Redesigning a minibinder against a bacterial sorting domain

The target is a secretion system C-terminal sorting domain-containing protein from Robiginitalea, and the sequence shown may be one domain of it.

Target: MKQIYLLLFFMGTFGLAAQQTDAVAGSGEARIRLHPNPATANVVYIESDSAAPKTVRVYDLFGKVVLERRLSGDALAIDLLVPGVYMVRVEQKGRYATKKLVVR

Starting binder, a minibinder of 83 residues: SKEELKRRLLATLRPIVYKSFLRDVARDNNGDEEERRRRRADDDDDDDDDLFDLLGNPEIQKEFNDFIDVLEDVIDEVLEELS

Folding the sequences together gives this model.
């Protein structure tokens, strides 16, 4: 089971960042975009439709919070994250969204 | 066996992630803590009853379902790299 992280690291990889369904059902959830994803540098950007501050929590596969930041802008420093796949939970104005983040 | 491994991973991870999720939600509701302390006046109930109240909230249920959907996507990606 520990090999799962290493295999994720190698298999990684063609992000079809342009391919998405625009299923914008207005669910009342925050509309959050993470880019670049996969992330290959020490920063990702979390875009939303609001300028309000964002609280960001990054979880590993086991639900452990490995990074927690409050952002007034869009930039999240991820230099502490090892390559892997993470869940990013963003809270803004009392609304939440969760996104997959792939770190290379 | 890939689908079976996914089911076993999800079954193992879901209760762990659920506990972490509810703890995070309870922290985010710090503004409500003063009201809860007043109502909490020496009742015989545990804090677990408050967690069940969170489960009754349709917005919290929706958020948890979304969180679990993302976890499934993460597990799928992990398992794709094993195949």
């Amino acid at each position: 089971m520990k090999q799962i992280y290493l295999l994720l690291f190698f298999m990684g990889t063609f992000g079809l960042a342009a391919q998405q369904t625009d299923a914008v059902a207005g669910s009342g959830e925050a509309r959050i975009r993470l880019h670049p994803n996969p992330a290959t540098a020490n920063v990702v950007y979390i875009e939303s439709d609001s300028a309000a501050p964002k609280t960001v929590r990054v979880y590993d596969l086991f639900g452990k919070v490995v990074l927690e930041r409050r952002l007034s802008g869009d930039a999240l420093a991820i230099d502490l994250l090892v390559p892997g796949v993470y869940m990013v939970r963003v809270e803004q104005k009392g609304r939440y969204a969760t996104k997959k983040l792939v770190v290379r | 066996s890939k689908e079976e491994l996914k089911r076993r991973l999800l079954a193992t991870l879901r209760p762990i992630v659920y506990k972490s999720f509810l703890r995070d939600v309870a922290r985010d509701n710090n503004g409500d803590e003063e009201e809860r302390r007043r109502r909490r006046a020496d009742d015989d109930d545990d804090d677990d009853d408050d967690l069940f109240d969170l489960l009754g909230n349709p917005e919290i249920q929706k958020e948890f379902n979304d969180f679990i959907d993302v976890l499934e996507d993460v597990i799928d990606e992990v398992l794709e790299e094993l195949s």

Structures and outcomes alike are computed: each result is a predicted change in binding, not a measured one.

The first mutant combines Leu13 to Phe on helix 1 with Asp73 to Ala and Glu77 to Asn on helix 4. It is much less likely to bind, by the model, and the baseline stays. In the baseline, Leu13 lies against the target's Phe62 and Glu77 forms a salt bridge with its Lys100, while Asp73 only grazes that lysine. The mutant has no reliable predicted pose, so its new contacts cannot be read. Two acids near Lys100 are lost, which may contribute.

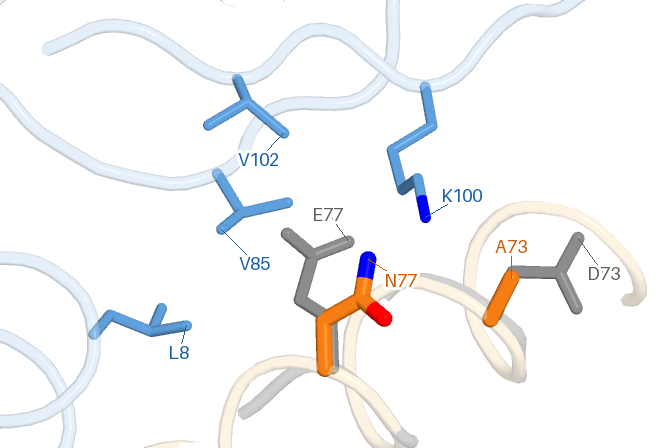
Asp73 to Ala and Glu77 to Asn near the target's Val85, Lys100 and Val102, with old side chains gray, new ones orange and target residues blue. Dashes in these pictures mark polar contacts in a single prediction; the text goes by what most predictions agree on, which may be fewer bonds.

The next mutant pairs Asp24 to Ser on helix 1 with Glu59 to Ala on helix 4. Predicted binding is reduced, so neither swap is kept. Asp24 sits against the target's Arg57 and Tyr59 and hydrogen-bonds to Tyr59. Ser24 keeps that hydrogen bond and adds one from its own backbone to Arg57, but loses the packing on Arg57. Position 59 has no steady target contact either way. The pose also shifts, and the contacts don't settle which swap is responsible.

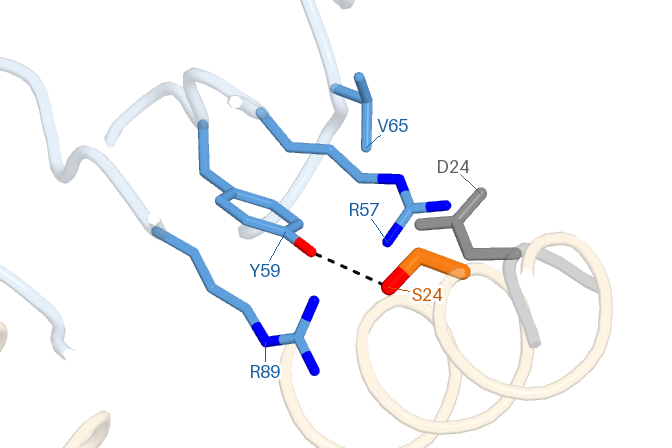
Asp24 to Ser, beside the target's Arg57, Tyr59, Val65 and Arg89.

Near the end of helix 4, Glu80 to Gln and Glu81 to Ser are tried together. Predicted binding is essentially unchanged, and the baseline stays. Glu80 has no steady partner before or after. Glu81 rests on the target's Leu7, and Ser81 lets go of it, while Glu77 gains contact with Val102 and Val78 with Val85. Those gains may offset the loss.

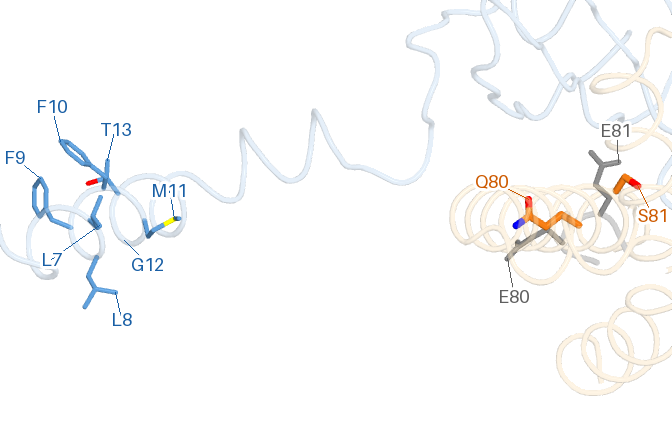
Glu80 to Gln and Glu81 to Ser, near the target segment from Leu7 to Thr13.

Three helix 4 swaps follow: Glu63 to Leu, Glu77 to Ile and Glu81 to His. Together they are expected to hurt, and none is adopted. Glu63 holds a salt bridge with the target's Arg89 and lies against Tyr96; Glu77 pairs with Lys100; Glu81 touches Leu7. The mutant's pose is too uncertain to read. Removing two acids that face basic residues plausibly costs binding, though the swaps are not separated.

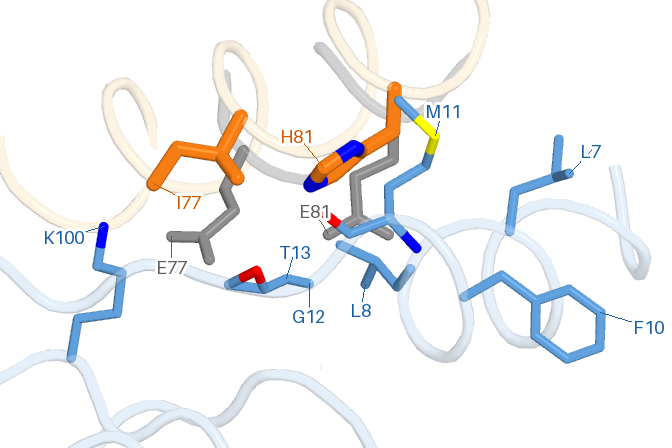
Glu77 to Ile and Glu81 to His, near the target's Leu7, Leu8 and Lys100.

The next mutant carries Leu13 to Met and Ile16 to Val on helix 1, with Glu77 to Leu and Glu81 to Ile on helix 4. Predicted affinity is lower, and the baseline stands. Leu13 covers the target's Phe62, which Ile16 just reaches; Glu77 pairs with Lys100 and Glu81 meets Leu7. Again no dependable pose emerges. Leucine at 77 cannot replace the lost charge pairing, a likely part of the cost.

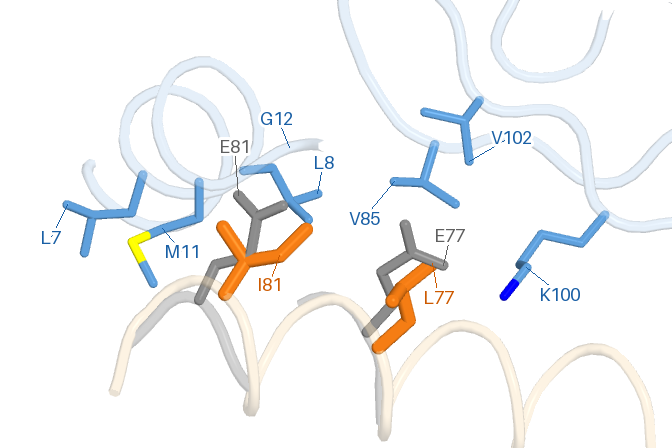
Glu77 to Leu and Glu81 to Ile, near the target's Leu7, Val85, Lys100 and Val102.

Now Val17 to Phe and Asp24 to Asn on helix 1 are joined by Phe67 to Ala and Glu81 to Val on helix 4. This mutant is less likely to bind, by the model, and is dropped. Phe17 gains contact with the target's Gly63 and Met87. Asn24, however, loses its hydrogen bond to Tyr59, and Ala67 keeps only Met87 where Phe67 also covered Tyr59 and Thr98. Position 81 loses Leu7, and the pose shifts. The smaller side chain at 67 probably gives up useful nonpolar contact.

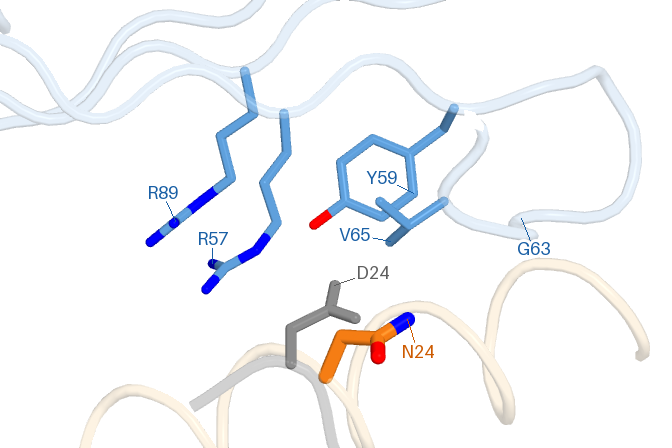
Asp24 to Asn, near the target's Arg57, Tyr59, Gly63 and Arg89.

Asp24 to Ser returns, this time with Glu77 to Thr on helix 4. Predicted binding is improved, and both swaps enter the baseline. Ser24 keeps contact with the target's Arg57 and Tyr59, including the hydrogen bond to Tyr59, and its backbone adds one to Arg57. Thr77 gives up the salt bridge with Lys100 but hydrogen-bonds to it and packs against Val85. The pose shifts, bringing Val17 onto Phe62 and Gly63 and Asp73 onto Lys100. Threonine, part polar and part nonpolar, seems to suit a site between a lysine and a valine.

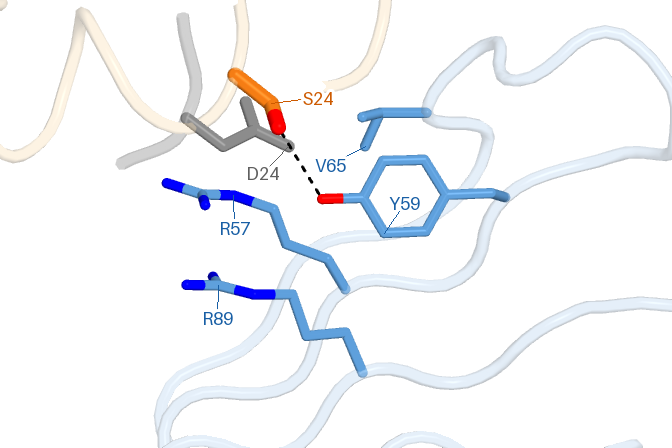
Asp24 to Ser, beside the target's Arg57, Tyr59, Val65 and Arg89.

Three helix 1 swaps come next: Val17 to Gln, Phe21 to Leu and Arg27 to Lys. The trio is expected to help, and the new baseline includes all three. Val17 had packed on the target's Phe62 and Gly63; the Gln17 side chain instead hydrogen-bonds to the backbone of Asp60 and Leu61. Leu21 packs on Arg89, which Phe21 had only grazed. Lys27 forms a salt bridge with Glu68, though it stays near the like-charged Arg57. Ser20 gains contact with Tyr59 as Ser24 loses its packing there. The new polar and charged pairings may explain the gain, but no swap is tested alone.

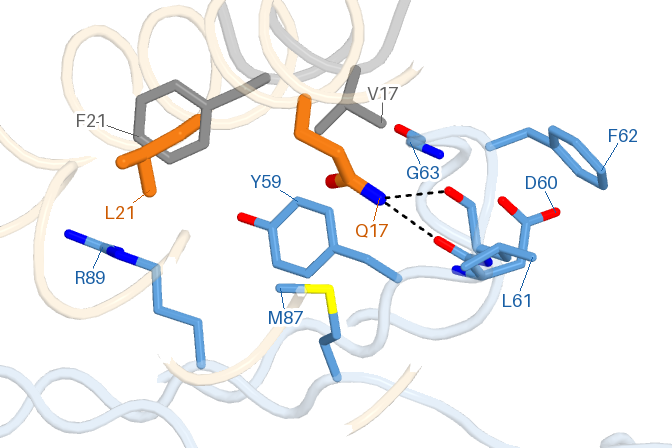
Val17 to Gln and Phe21 to Leu, near the target's Asp60, Leu61, Phe62 and Arg89.

The following mutant has Ile16 to Arg on helix 1, plus Leu71 to Met and Glu81 to Met on helix 4. Predicted affinity is lower, and the baseline is unchanged. Arg16 only brushes the target's Phe62, much as Ile16 did, and Met71 still packs on Met87. At 81, a salt bridge with Arg104 gives way to a faint touch on Val85. That lost pairing could matter, but the swaps are not separated here.

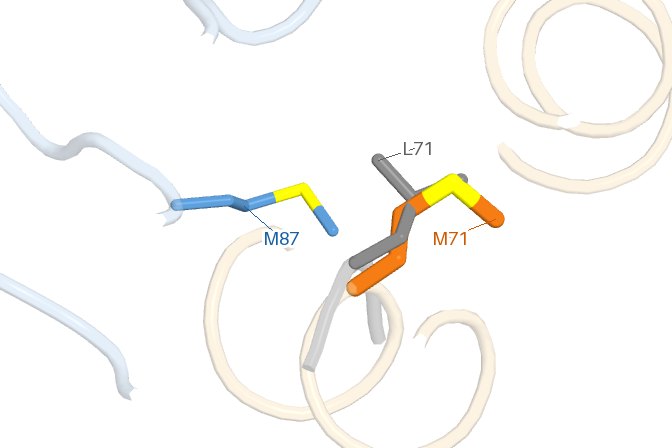
Leu71 to Met, facing the target's Met87.

Next, Glu81 to Met is combined with Asp42 to Glu on helix 2, Asp45 to Ala in a loop and Leu55 to Ala on helix 3. Predicted binding is improved, and all four swaps join the baseline. Positions 42, 45 and 55 have no steady target contact before or after, and Met81 again trades the salt bridge with the target's Arg104 for a light touch on Val85. The contacts don't explain the gain.

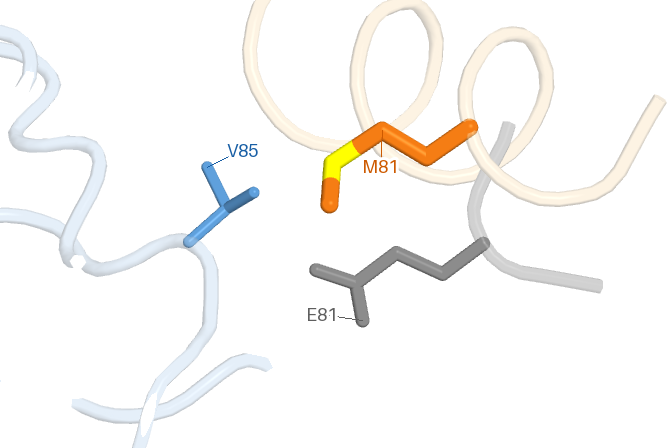
Glu81 to Met, near the target's Val85.

Gln17 to Thr and Val25 to Trp on helix 1 are then tried with Leu71 to Val and Val78 to Phe on helix 4. Predicted binding is sharply reduced, and the baseline holds. Gln17 had hydrogen-bonded to the backbone of the target's Asp60 and Leu61, Leu71 had covered Met87, Val78 had covered Val85, and Val25 had merely grazed Arg89. No trustworthy pose shows what replaces these contacts. Two much larger side chains may crowd the interface.

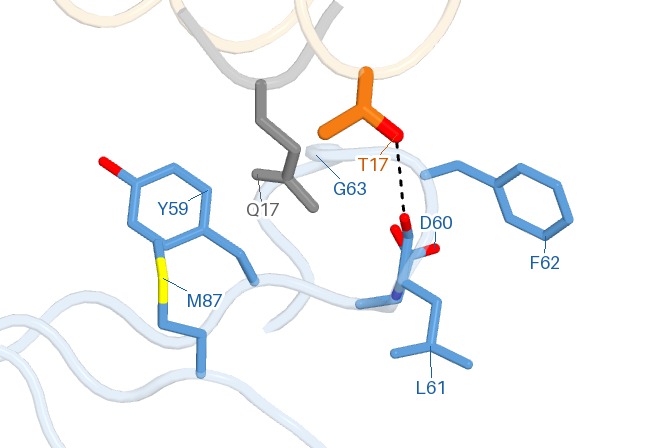
Gln17 to Thr, near the target's Asp60, Leu61 and Phe62.

Ile16 to Arg and Leu71 to Met reappear as a pair, without any change at 81. The pair is expected to hurt, and is not kept. Arg16 still only brushes the target's Phe62, and Met71 still packs on Met87. The contacts look nearly the same as before, so they don't explain the loss.

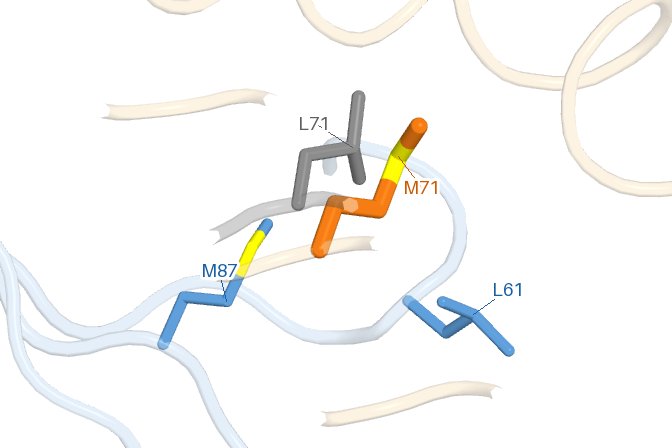
Leu71 to Met, near the target's Leu61 and Met87.

Another mutant joins Asp32 to Ser on helix 2, Asp47 to Asn in a loop, and Glu59 to Ala and Glu80 to Asp on helix 4. Predicted binding is about level, so the baseline remains. Only position 59 has a steady target contact: Glu59 packs on Val24, while Ala59 hydrogen-bonds through its backbone to Tyr96. One contact replaces another, consistent with little net change.

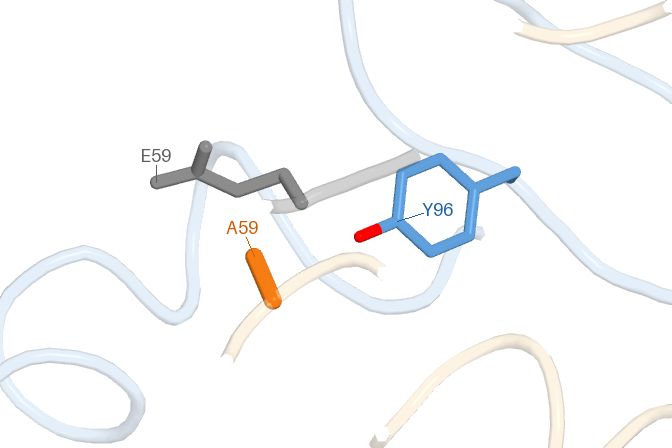
Glu59 to Ala, near the target's Tyr96.

Ile16 to Arg is next combined with Arg36 to Gly on helix 2 and Glu59 to Ala on helix 4. By the model, this mutant is about as likely to bind as the baseline, which stays. The Arg16 side chain now hydrogen-bonds to the backbone of the target's Phe62, Ala59 loses Val24, and position 36 has no steady contact. The new hydrogen bond may balance the lost packing.

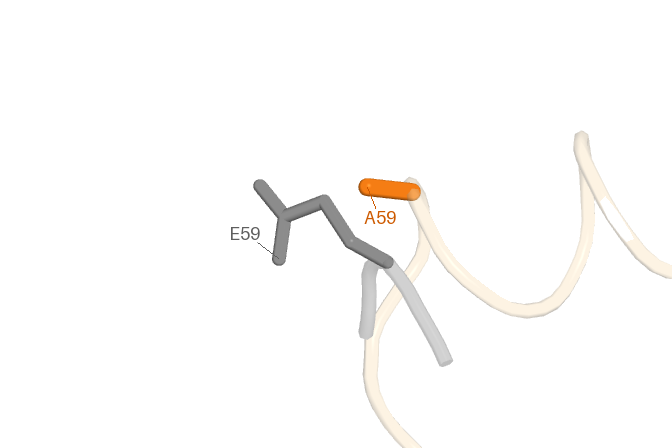
Glu59 to Ala, with no target residue close enough to be drawn.

Ser20 to Leu and Asp28 to Leu on helix 1 are paired with Asp73 to Glu and Val74 to Asp on helix 4. Predicted affinity is much lower, and the baseline stays. Ser20 packs on the target's Tyr59 and Gly63 and hydrogen-bonds to Gly63's backbone. Asp28 bridges Arg57 and Arg89, Asp73 pairs with Lys100, and Val74 packs on Val85 and Lys100. The mutant's pose is unreliable. Losing the acid between two arginines is a likely cost, though not an isolated one.

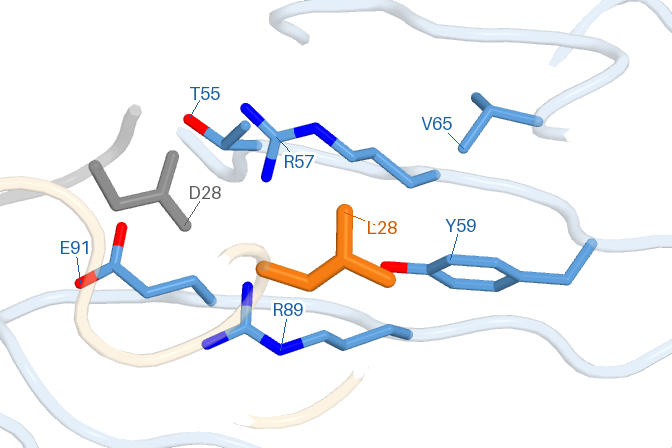
Asp28 to Leu, near the target's Arg57, Arg89 and Glu91.

The last mutant has Lys27 to Gly on helix 1, with Glu63 to Lys, Asp66 to Asn and Val74 to Phe on helix 4. It is far less likely to bind, by the model, and the baseline stands. Lys27 pairs with the target's Glu68, Glu63 with Arg89, and Val74 packs on Val85 and Lys100; Asp66 lies near the like-charged Glu29. No reliable pose is predicted. Lys63 would put positive charge where Glu63 met an arginine, a plausible source of trouble.

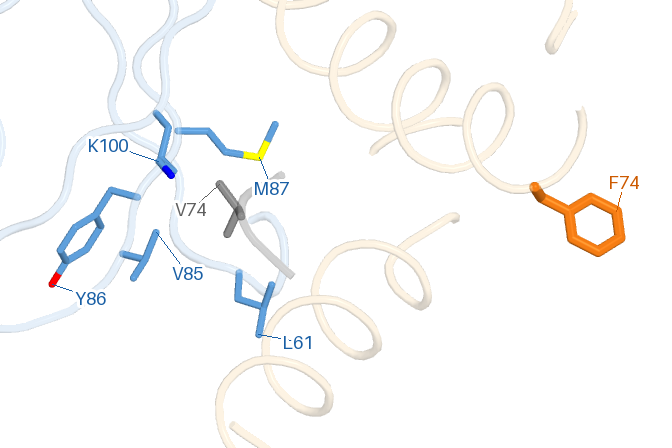
Val74 to Phe, near the target's Val85, Met87 and Lys100.

The overall best is therefore the mutant that took in the four swaps at 42, 45, 55 and 81, on top of the five before them. Its predicted binding is far better than the starting design's.

Final binder: SKEELKRRLLATLRPIQYKSLLRSVAKDNNGDEEERRRRRAEDDADDDDDLFDLAGNPEIQKEFNDFIDVLEDVIDTVLEMLS

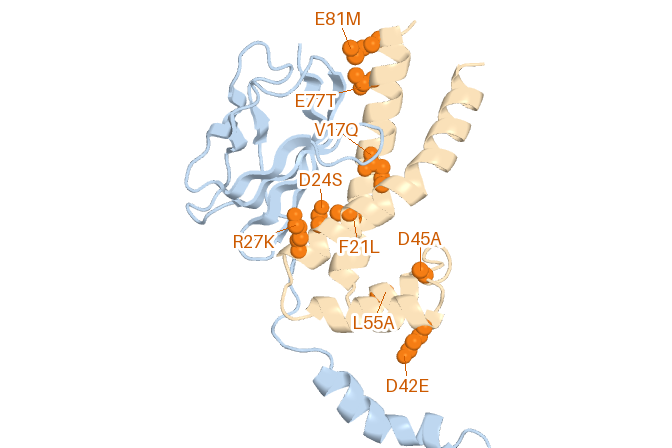
The whole final complex, target pale blue and binder pale orange, with side chains that differ from the start as orange spheres.

The predictions favor a binder that presents two helices to this target. On helix 1, Leu13 covers Leu61 and Phe62, and polar side chains at 17, 20 and 24 hydrogen-bond nearby; Gln17 and Ser24 each arrived in a favorable combination, though Ser24 also appeared in an unfavorable one. Acids suit 28 and 63, which face arginines, and Lys27 suits Glu68. On helix 4, Phe67, Val70, Leu71, Val74 and Val78 form the nonpolar face. Leu71 looks best left alone: both mutants with methionine there fare worse, while Arg16 without it is tolerated. At 77, threonine appears in a gain, whereas asparagine, isoleucine and leucine appear only in losses. Position 81 is more forgiving, and Glu59 to Ala is neutral in two of its three mutants. What to avoid, with the doubt that grouped swaps leave, is removing the acids at 28 and 63, shrinking Phe67, or placing charge or extra bulk at 74.